User: The target is the Kringle domain of the Drosophila melanogaster tyrosine-protein kinase transmembrane receptor Ror: NCYWEDGSTYRGVANVSASGKPCLRWSWLMKEISDFPELIGQNYCRNPGSVENSPWCFVDSSRERIIELCDIPKC

The starting design is an antibody Fv: VH: EVQLVESGGGLVQPGGSLRLSCAASGFTYSYYQDNWVRQAPGKGLEWVGQILPKSQGYTTHYAESVKGRFTISRDDSKNSLYLQMNSLKTEDTAVYYCARIDQTDLYNIYWGQGTTVTVSS VL: DIVMTQTPLSLSVTPGQPASISCKSSQSLNLLGLKLFFNWVLQKPGQSPQRLIYEVSKRYSGVPDRFSGSGSGTDFTLKISRVEAEDVGVYYCMQRIKKLTFGQGTKLEIK

Predicted complex (target, then binder):
Amino acid sequence: NCYWEDGSTYRGVANVSASGKPCLRWSWLMKEISDFPELIGQNYCRNPGSVENSPWCFVDSSRERIIELCDIPKC
Amino acid sequence: EVQLVESGGGLVQPGGSLRLSCAASGFTYSYYQDNWVRQAPGKGLEWVGQILPKSQGYTTHYAESVKGRFTISRDDSKNSLYLQMNSLKTEDTAVYYCARIDQTDLYNIYWGQGTTVTVSS
Amino acid sequence: DIVMTQTPLSLSVTPGQPASISCKSSQSLNLLGLKLFFNWVLQKPGQSPQRLIYEVSKRYSGVPDRFSGSGSGTDFTLKISRVEAEDVGVYYCMQRIKKLTFGQGTKLEIK
């Protein structure tokens, strides 16, 4: 229900971005998903590769697919 | 119509302290990562530090050159970002910019106009 | 820490001629196979920095199409097909993996 450090170990089920948009499935946007088993088969907020400061996801915004951070509290 | 306005710059002696403010207006959400970036005379841009939004615990990160001397804070009720600078050195002389990243809109970066800090004896 | 290295640091161009600026990062910015983490920023004389290019090659609104970005991994390029007087300023590459890191800047001048 909360994340530690940068959220790379977060395995919760939040699937809505900070702006309230539904997260897209990871497999729709990433070609190397097999390298990230935590992403397979779902659209949950994650921080694969530790590339952001908190869990995030892909969303549709103004006909463009972008990333947004998720509104998950830090522990 | 968004705007960032820095203030609080001035002349200060080495070892002194100064507090910079950045007032934000026209922004509609509070999911911003706020940064301070400085530019020494005739030099390039140098990241100073950041503060993450409330949902991310207001976590701060600093450049090694300022760690332990500078403190970033924010007051969301006043839509303001602050930089407390202590133990100032001559190499801290620079124009200081606040830079706000909208984490929900293409990671757009909004820049203020800068405020000048001069550290000299 | 990621180091961003620009070449050249200074460029003098006749109006109407092309310009090209290179930026190399000390680590790959192709994280997750995505181009999310590399930007270009312009600082015109006497002004604060302004956004120019995001996601390696995408122009922000209002940026003329004579500006183009390309690259991947550690090597990135900004090109201006026909330099105009309004293009003078200092161009910075920037990475945004967690924090911001800037190149040294490339000063573009008109001959």

How does it sit on the target?

Model: All structures and outcomes here are computed predictions, with no experimental confirmation. Numbering is sequential along each chain.

Light-chain L32 rests against target M30, F36, P48, V51 and W56, a hydrophobic patch. Light-chain K98, R96 and K58 form salt bridges with target D6, E52 and E64, respectively. Heavy-chain CDR-H3 lies along target I67 to L69, and heavy-chain Y31 hydrogen-bonds to target D71. This design is the baseline.

User: What do light-chain R96L, I97M and K98Q do?

Model: The mutant is a far poorer predicted binder. It has no reliable pose, so its contacts are unknown. Removing the charges that pair with target E52 and D6 plausibly hurts, though the side chain against target V51 changes too.

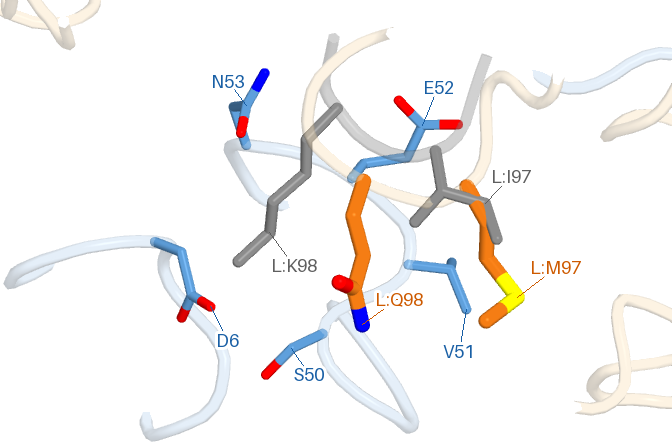
Light-chain K98Q and I97M near target D6 and S50 to N53, with old side chains gray, new ones orange and target residues blue. In every panel, a dashed line is a polar contact in that particular model; the text follows the consensus of the predictions, so the two can differ.

User: And light-chain L32F, K98G and L100F?

Model: This is a poorer predicted binder, and its placement is uncertain. Glycine cannot replace lysine's salt bridge to target D6, but that loss is inseparable from the added bulk at the hydrophobic patch and at light-chain 100, previously without steady contact.

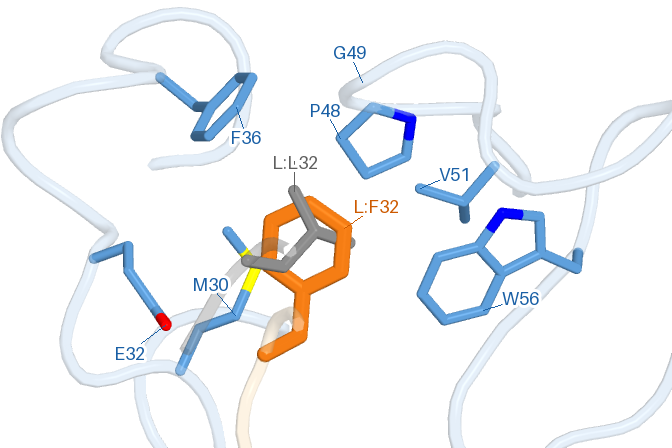
Light-chain L32F among target M30, F36, P48, V51 and W56.

User: What about light-chain K98N alone?

Model: It gives a far poorer predicted binder, with no dependable pose. The lysine pairs with target D6, hydrogen-bonds to S50 and lies against E52 and N53. Asparagine, shorter and neutral, presumably cannot span this polar site.

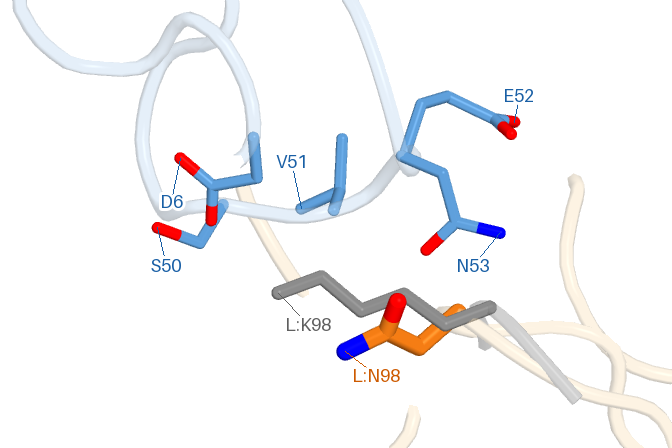
Light-chain K98N beside target D6 and S50 to N53.

User: How do light-chain L32V, K58H and K98W fare?

Model: They make a far poorer predicted binder. Valine offers the hydrophobic patch less surface, and the lysines facing target E64 and D6 are gone. Any of these could matter, and the pose is too doubtful to interpret.

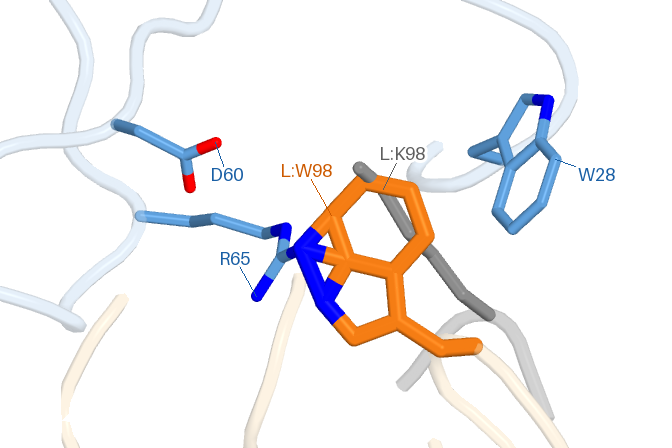
Light-chain K98W with target W28, D60 and R65, the old binder overlaid on the new pose.

User: And light-chain L32S, K58H and K98S?

Model: This too is a far poorer predicted binder without a settled pose. The same lysines disappear, and a small polar serine probably suits target F36 and W56 less than leucine does.

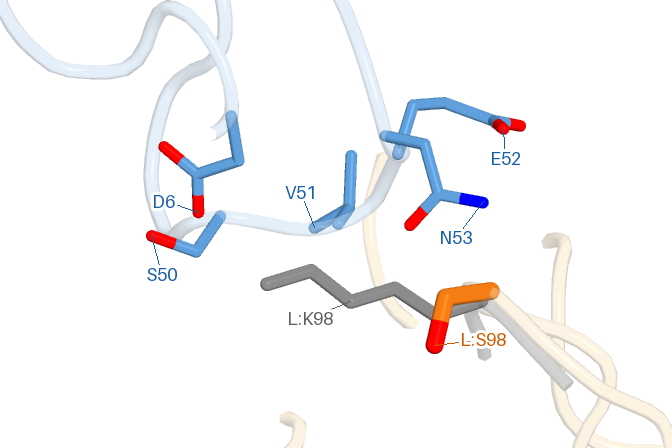
Light-chain K98S near target D6 and S50 to N53.

User: What does heavy-chain T104V do?

Model: The mutant is probably a poorer predicted binder. Valine touches target S19 and E68 as threonine does, so local contacts offer no explanation. Elsewhere, hydrogen bonds to target S54 and E64 drop out while one to A18 appears.

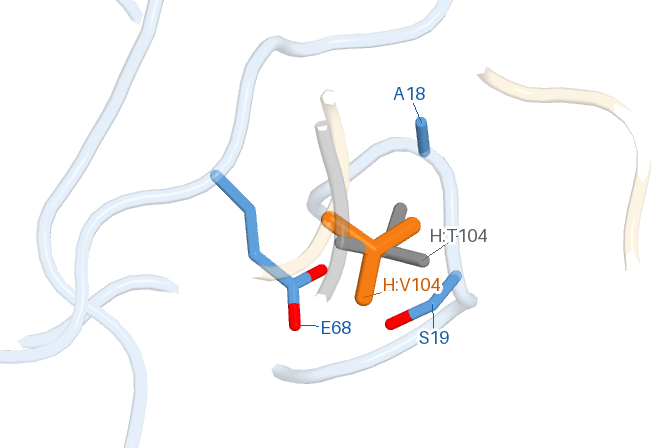
Heavy-chain T104V beside target A18, S19 and E68.

User: What about heavy-chain P53I and T104Y with light-chain L32F?

Model: This is a better predicted binder and becomes the baseline. The tyrosine keeps target S19 and E68 and also reaches A18, while the isoleucine grazes target L69. The phenylalanine retains target M30 but trades F36, P48, V51 and W56 for L29 and F58. Broader coverage by the tyrosine may help, though no mutation is isolated.

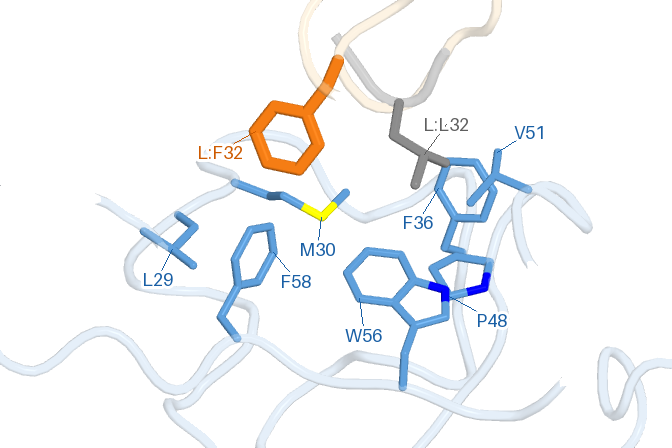
Light-chain L32F among target L29, M30, F36, W56 and F58.

User: How about heavy-chain L52G and D105N with light-chain K58N?

Model: The result is a poorer predicted binder. Glycine gives up leucine's contact with target N53, and light-chain 58 loses its faint touch on target E64. Heavy-chain 105 meets target I66 either way, so reduced packing around target N53 is a plausible cause.

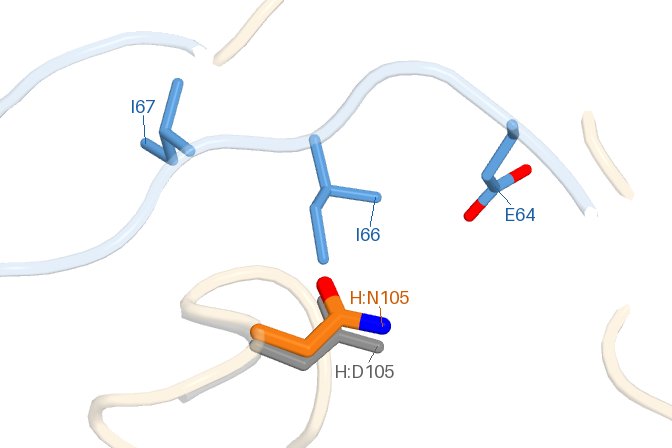
Heavy-chain D105N near target E64, I66 and I67.

User: And heavy-chain T59E, L106F and Y107M?

Model: They probably yield a poorer predicted binder. Glutamate turns a hydrogen bond with target K74 into a salt bridge. However, phenylalanine loses leucine's contact with target E68 and its backbone hydrogen bond to I67, and methionine loses tyrosine's marginal contacts. The disturbed backbone pairing may outweigh the new charge pair.

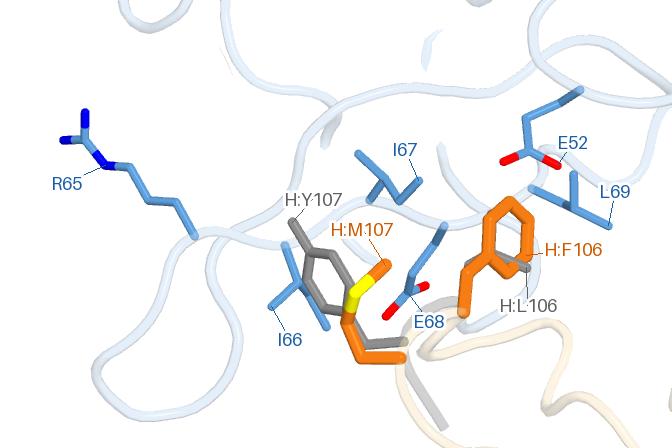
Heavy-chain L106F and Y107M with target E52 and R65 to L69.

User: What happens with heavy-chain D105N and Y107R plus light-chain F38L?

Model: The mutant is a better predicted binder and the new baseline. Direct contacts explain little: asparagine loses aspartate's contact with target I66, arginine only brushes that residue, and light-chain 38 makes no steady contact before or after. Elsewhere, heavy-chain S55 gains a hydrogen bond to target D71, while light-chain R96 loses its salt bridge. A more positive loop may suit target E64 and E68.

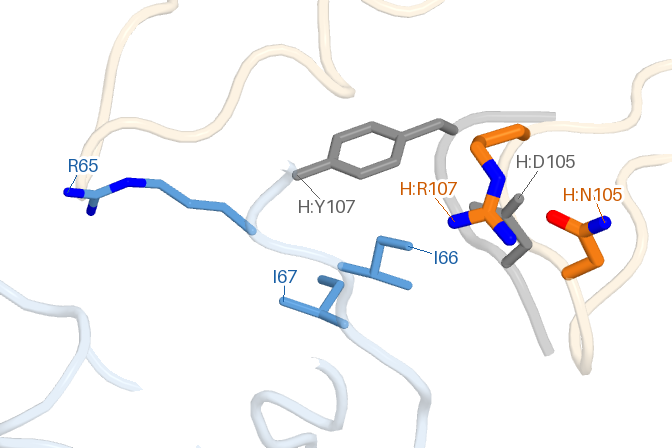
Heavy-chain Y107R and D105N beside target R65, I66 and I67.

User: What about heavy-chain Q103G and Y104V with light-chain K35N?

Model: Together they give a better predicted binder, which becomes the baseline. Glycine exchanges glutamine's packing against target L69 for a backbone-to-backbone hydrogen bond. Valine keeps target A18 and S19 and adds E68, while light-chain 35 stays off the interface. The loop may fit the target strand more closely, but the credit cannot be divided.

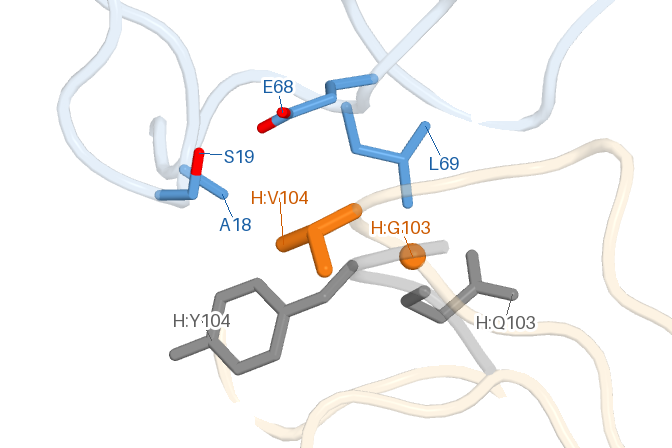
Heavy-chain Y104V and Q103G with target A18, S19, E68 and L69.

User: And heavy-chain Y31F and G57S with light-chain L34G?

Model: This is a comparable predicted binder, so the baseline stays. Phenylalanine keeps the ring contacts with target A18, L69 and D71 but, lacking a hydroxyl, loses the hydrogen bond to D71. Serine settles against target K74, and the light-chain glycine gives up target F58. Gains and losses may cancel.

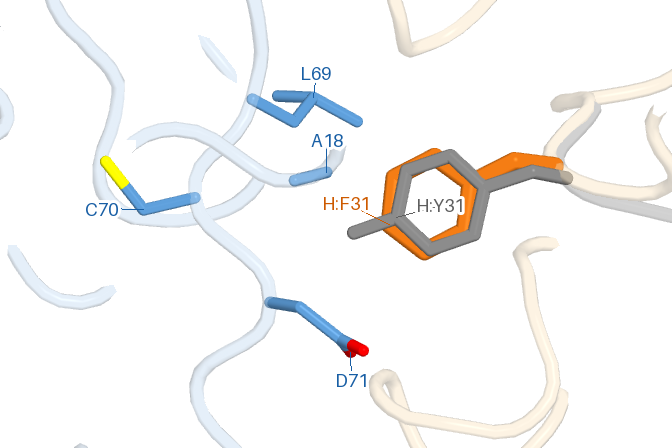
Heavy-chain Y31F beside target A18, L69, C70 and D71.

User: How do heavy-chain Y31N, L52G and G103L fare?

Model: They produce a far poorer predicted binder. Asparagine loses the ring's hold on target A18, L69 and D71, and glycine loses target N53. The new leucine keeps the backbone bond to target L69 and adds packing, so the shortened side chains are the likelier cause.

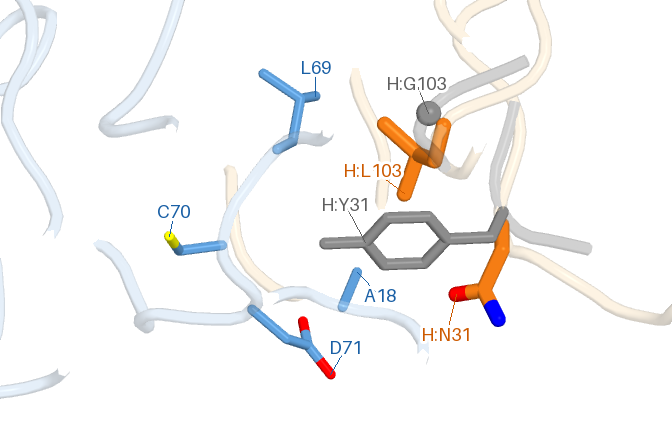
Heavy-chain Y31N and G103L with target A18, L69, C70 and D71.

User: What does heavy-chain L106Y do?

Model: It is about as good a predicted binder as the baseline, and is not kept. Tyrosine preserves the backbone bond to target I67 and adds a hydrogen bond to E52, perhaps offset by lost contact with target E68 and a lost hydrogen bond to D71 elsewhere.

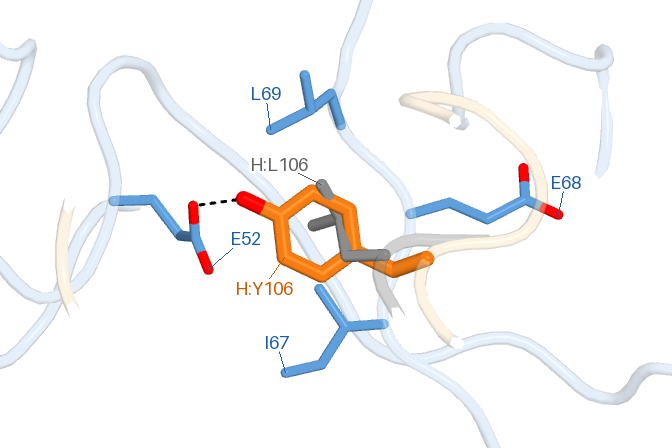
Heavy-chain L106Y near target E52 and I67 to L69.

User: And heavy-chain V104H?

Model: This slightly better predicted binder becomes the baseline. Histidine touches target A18, S19 and E68 just as valine does, while heavy-chain L106 gains contact with target E52. A polar ring may suit this partly polar spot a little better.

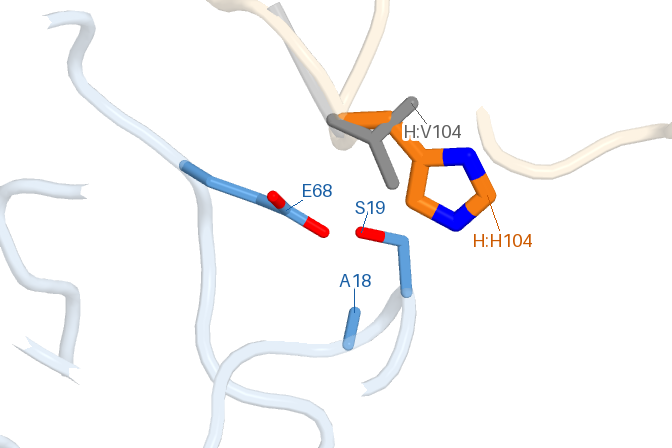
Heavy-chain V104H beside target A18, S19 and E68.

User: What about light-chain F32L, K58W and K98Q?

Model: The mutant is a similar predicted binder, leaving the baseline unchanged. Glutamine replaces the salt bridge to target D6 with a hydrogen bond and also bonds to the backbone of target S50 and E52, suggesting that charge is dispensable there in this background. Leucine trades target I33 and a backbone bond with K31 for V51 and W56. Tryptophan forfeits only a glancing contact with target E64.

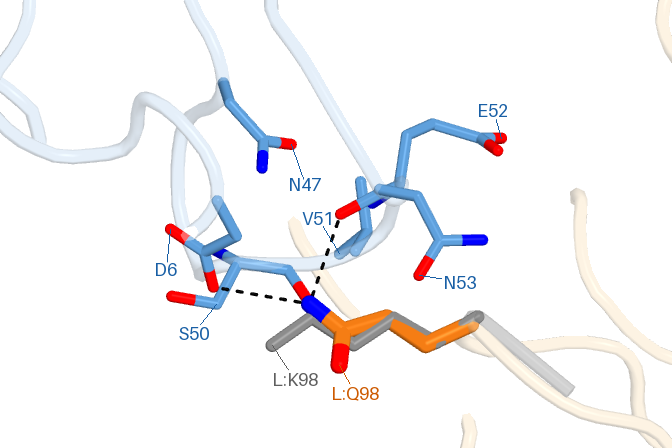
Light-chain K98Q with target D6, N47 and S50 to N53.

User: Which design is best overall?

Model: The baseline reached with heavy-chain V104H, a far better predicted binder than the start, with a confidently modelled interface. Relative to the start, it carries heavy-chain P53I, Q103G, T104H, D105N and Y107R, and light-chain L32F, K35N and F38L.

Its sequence is: VH: EVQLVESGGGLVQPGGSLRLSCAASGFTYSYYQDNWVRQAPGKGLEWVGQILIKSQGYTTHYAESVKGRFTISRDDSKNSLYLQMNSLKTEDTAVYYCARIDGHNLRNIYWGQGTTVTVSS VL: DIVMTQTPLSLSVTPGQPASISCKSSQSLNLFGLNLFLNWVLQKPGQSPQRLIYEVSKRYSGVPDRFSGSGSGTDFTLKISRVEAEDVGVYYCMQRIKKLTFGQGTKLEIK

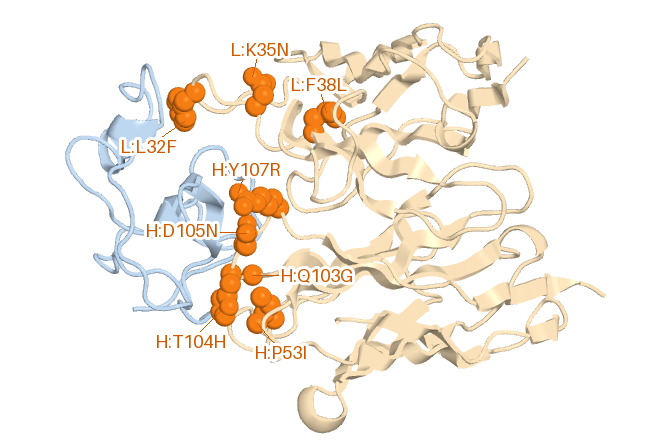
The whole final complex, target pale blue and binder pale orange, with side chains that differ from the start as orange spheres.

User: What does this target want from a binder?

Model: The predictions favor backbone pairing with target L69 and I67, supplied by heavy-chain G103 and L106, with tyrosine tolerated at the latter. Histidine has a slight edge over valine at heavy-chain 104. They also favor an aromatic ring at heavy-chain 31, leucine at heavy-chain 52 against target N53, and leucine or phenylalanine at light-chain 32 on the hydrophobic patch.

Light-chain 98 appears to need a long polar side chain reaching target D6: lysine, or glutamine in the improved background. In the best design, heavy-chain R107 and light-chain R96 also pair with target E64 and E52, though neither is tested alone.

The clearest thing to avoid is asparagine at light-chain 98. Combined mutations also argue against glycine, serine or tryptophan there, and against shrinking heavy-chain 31, heavy-chain 52 or light-chain 32 to small side chains.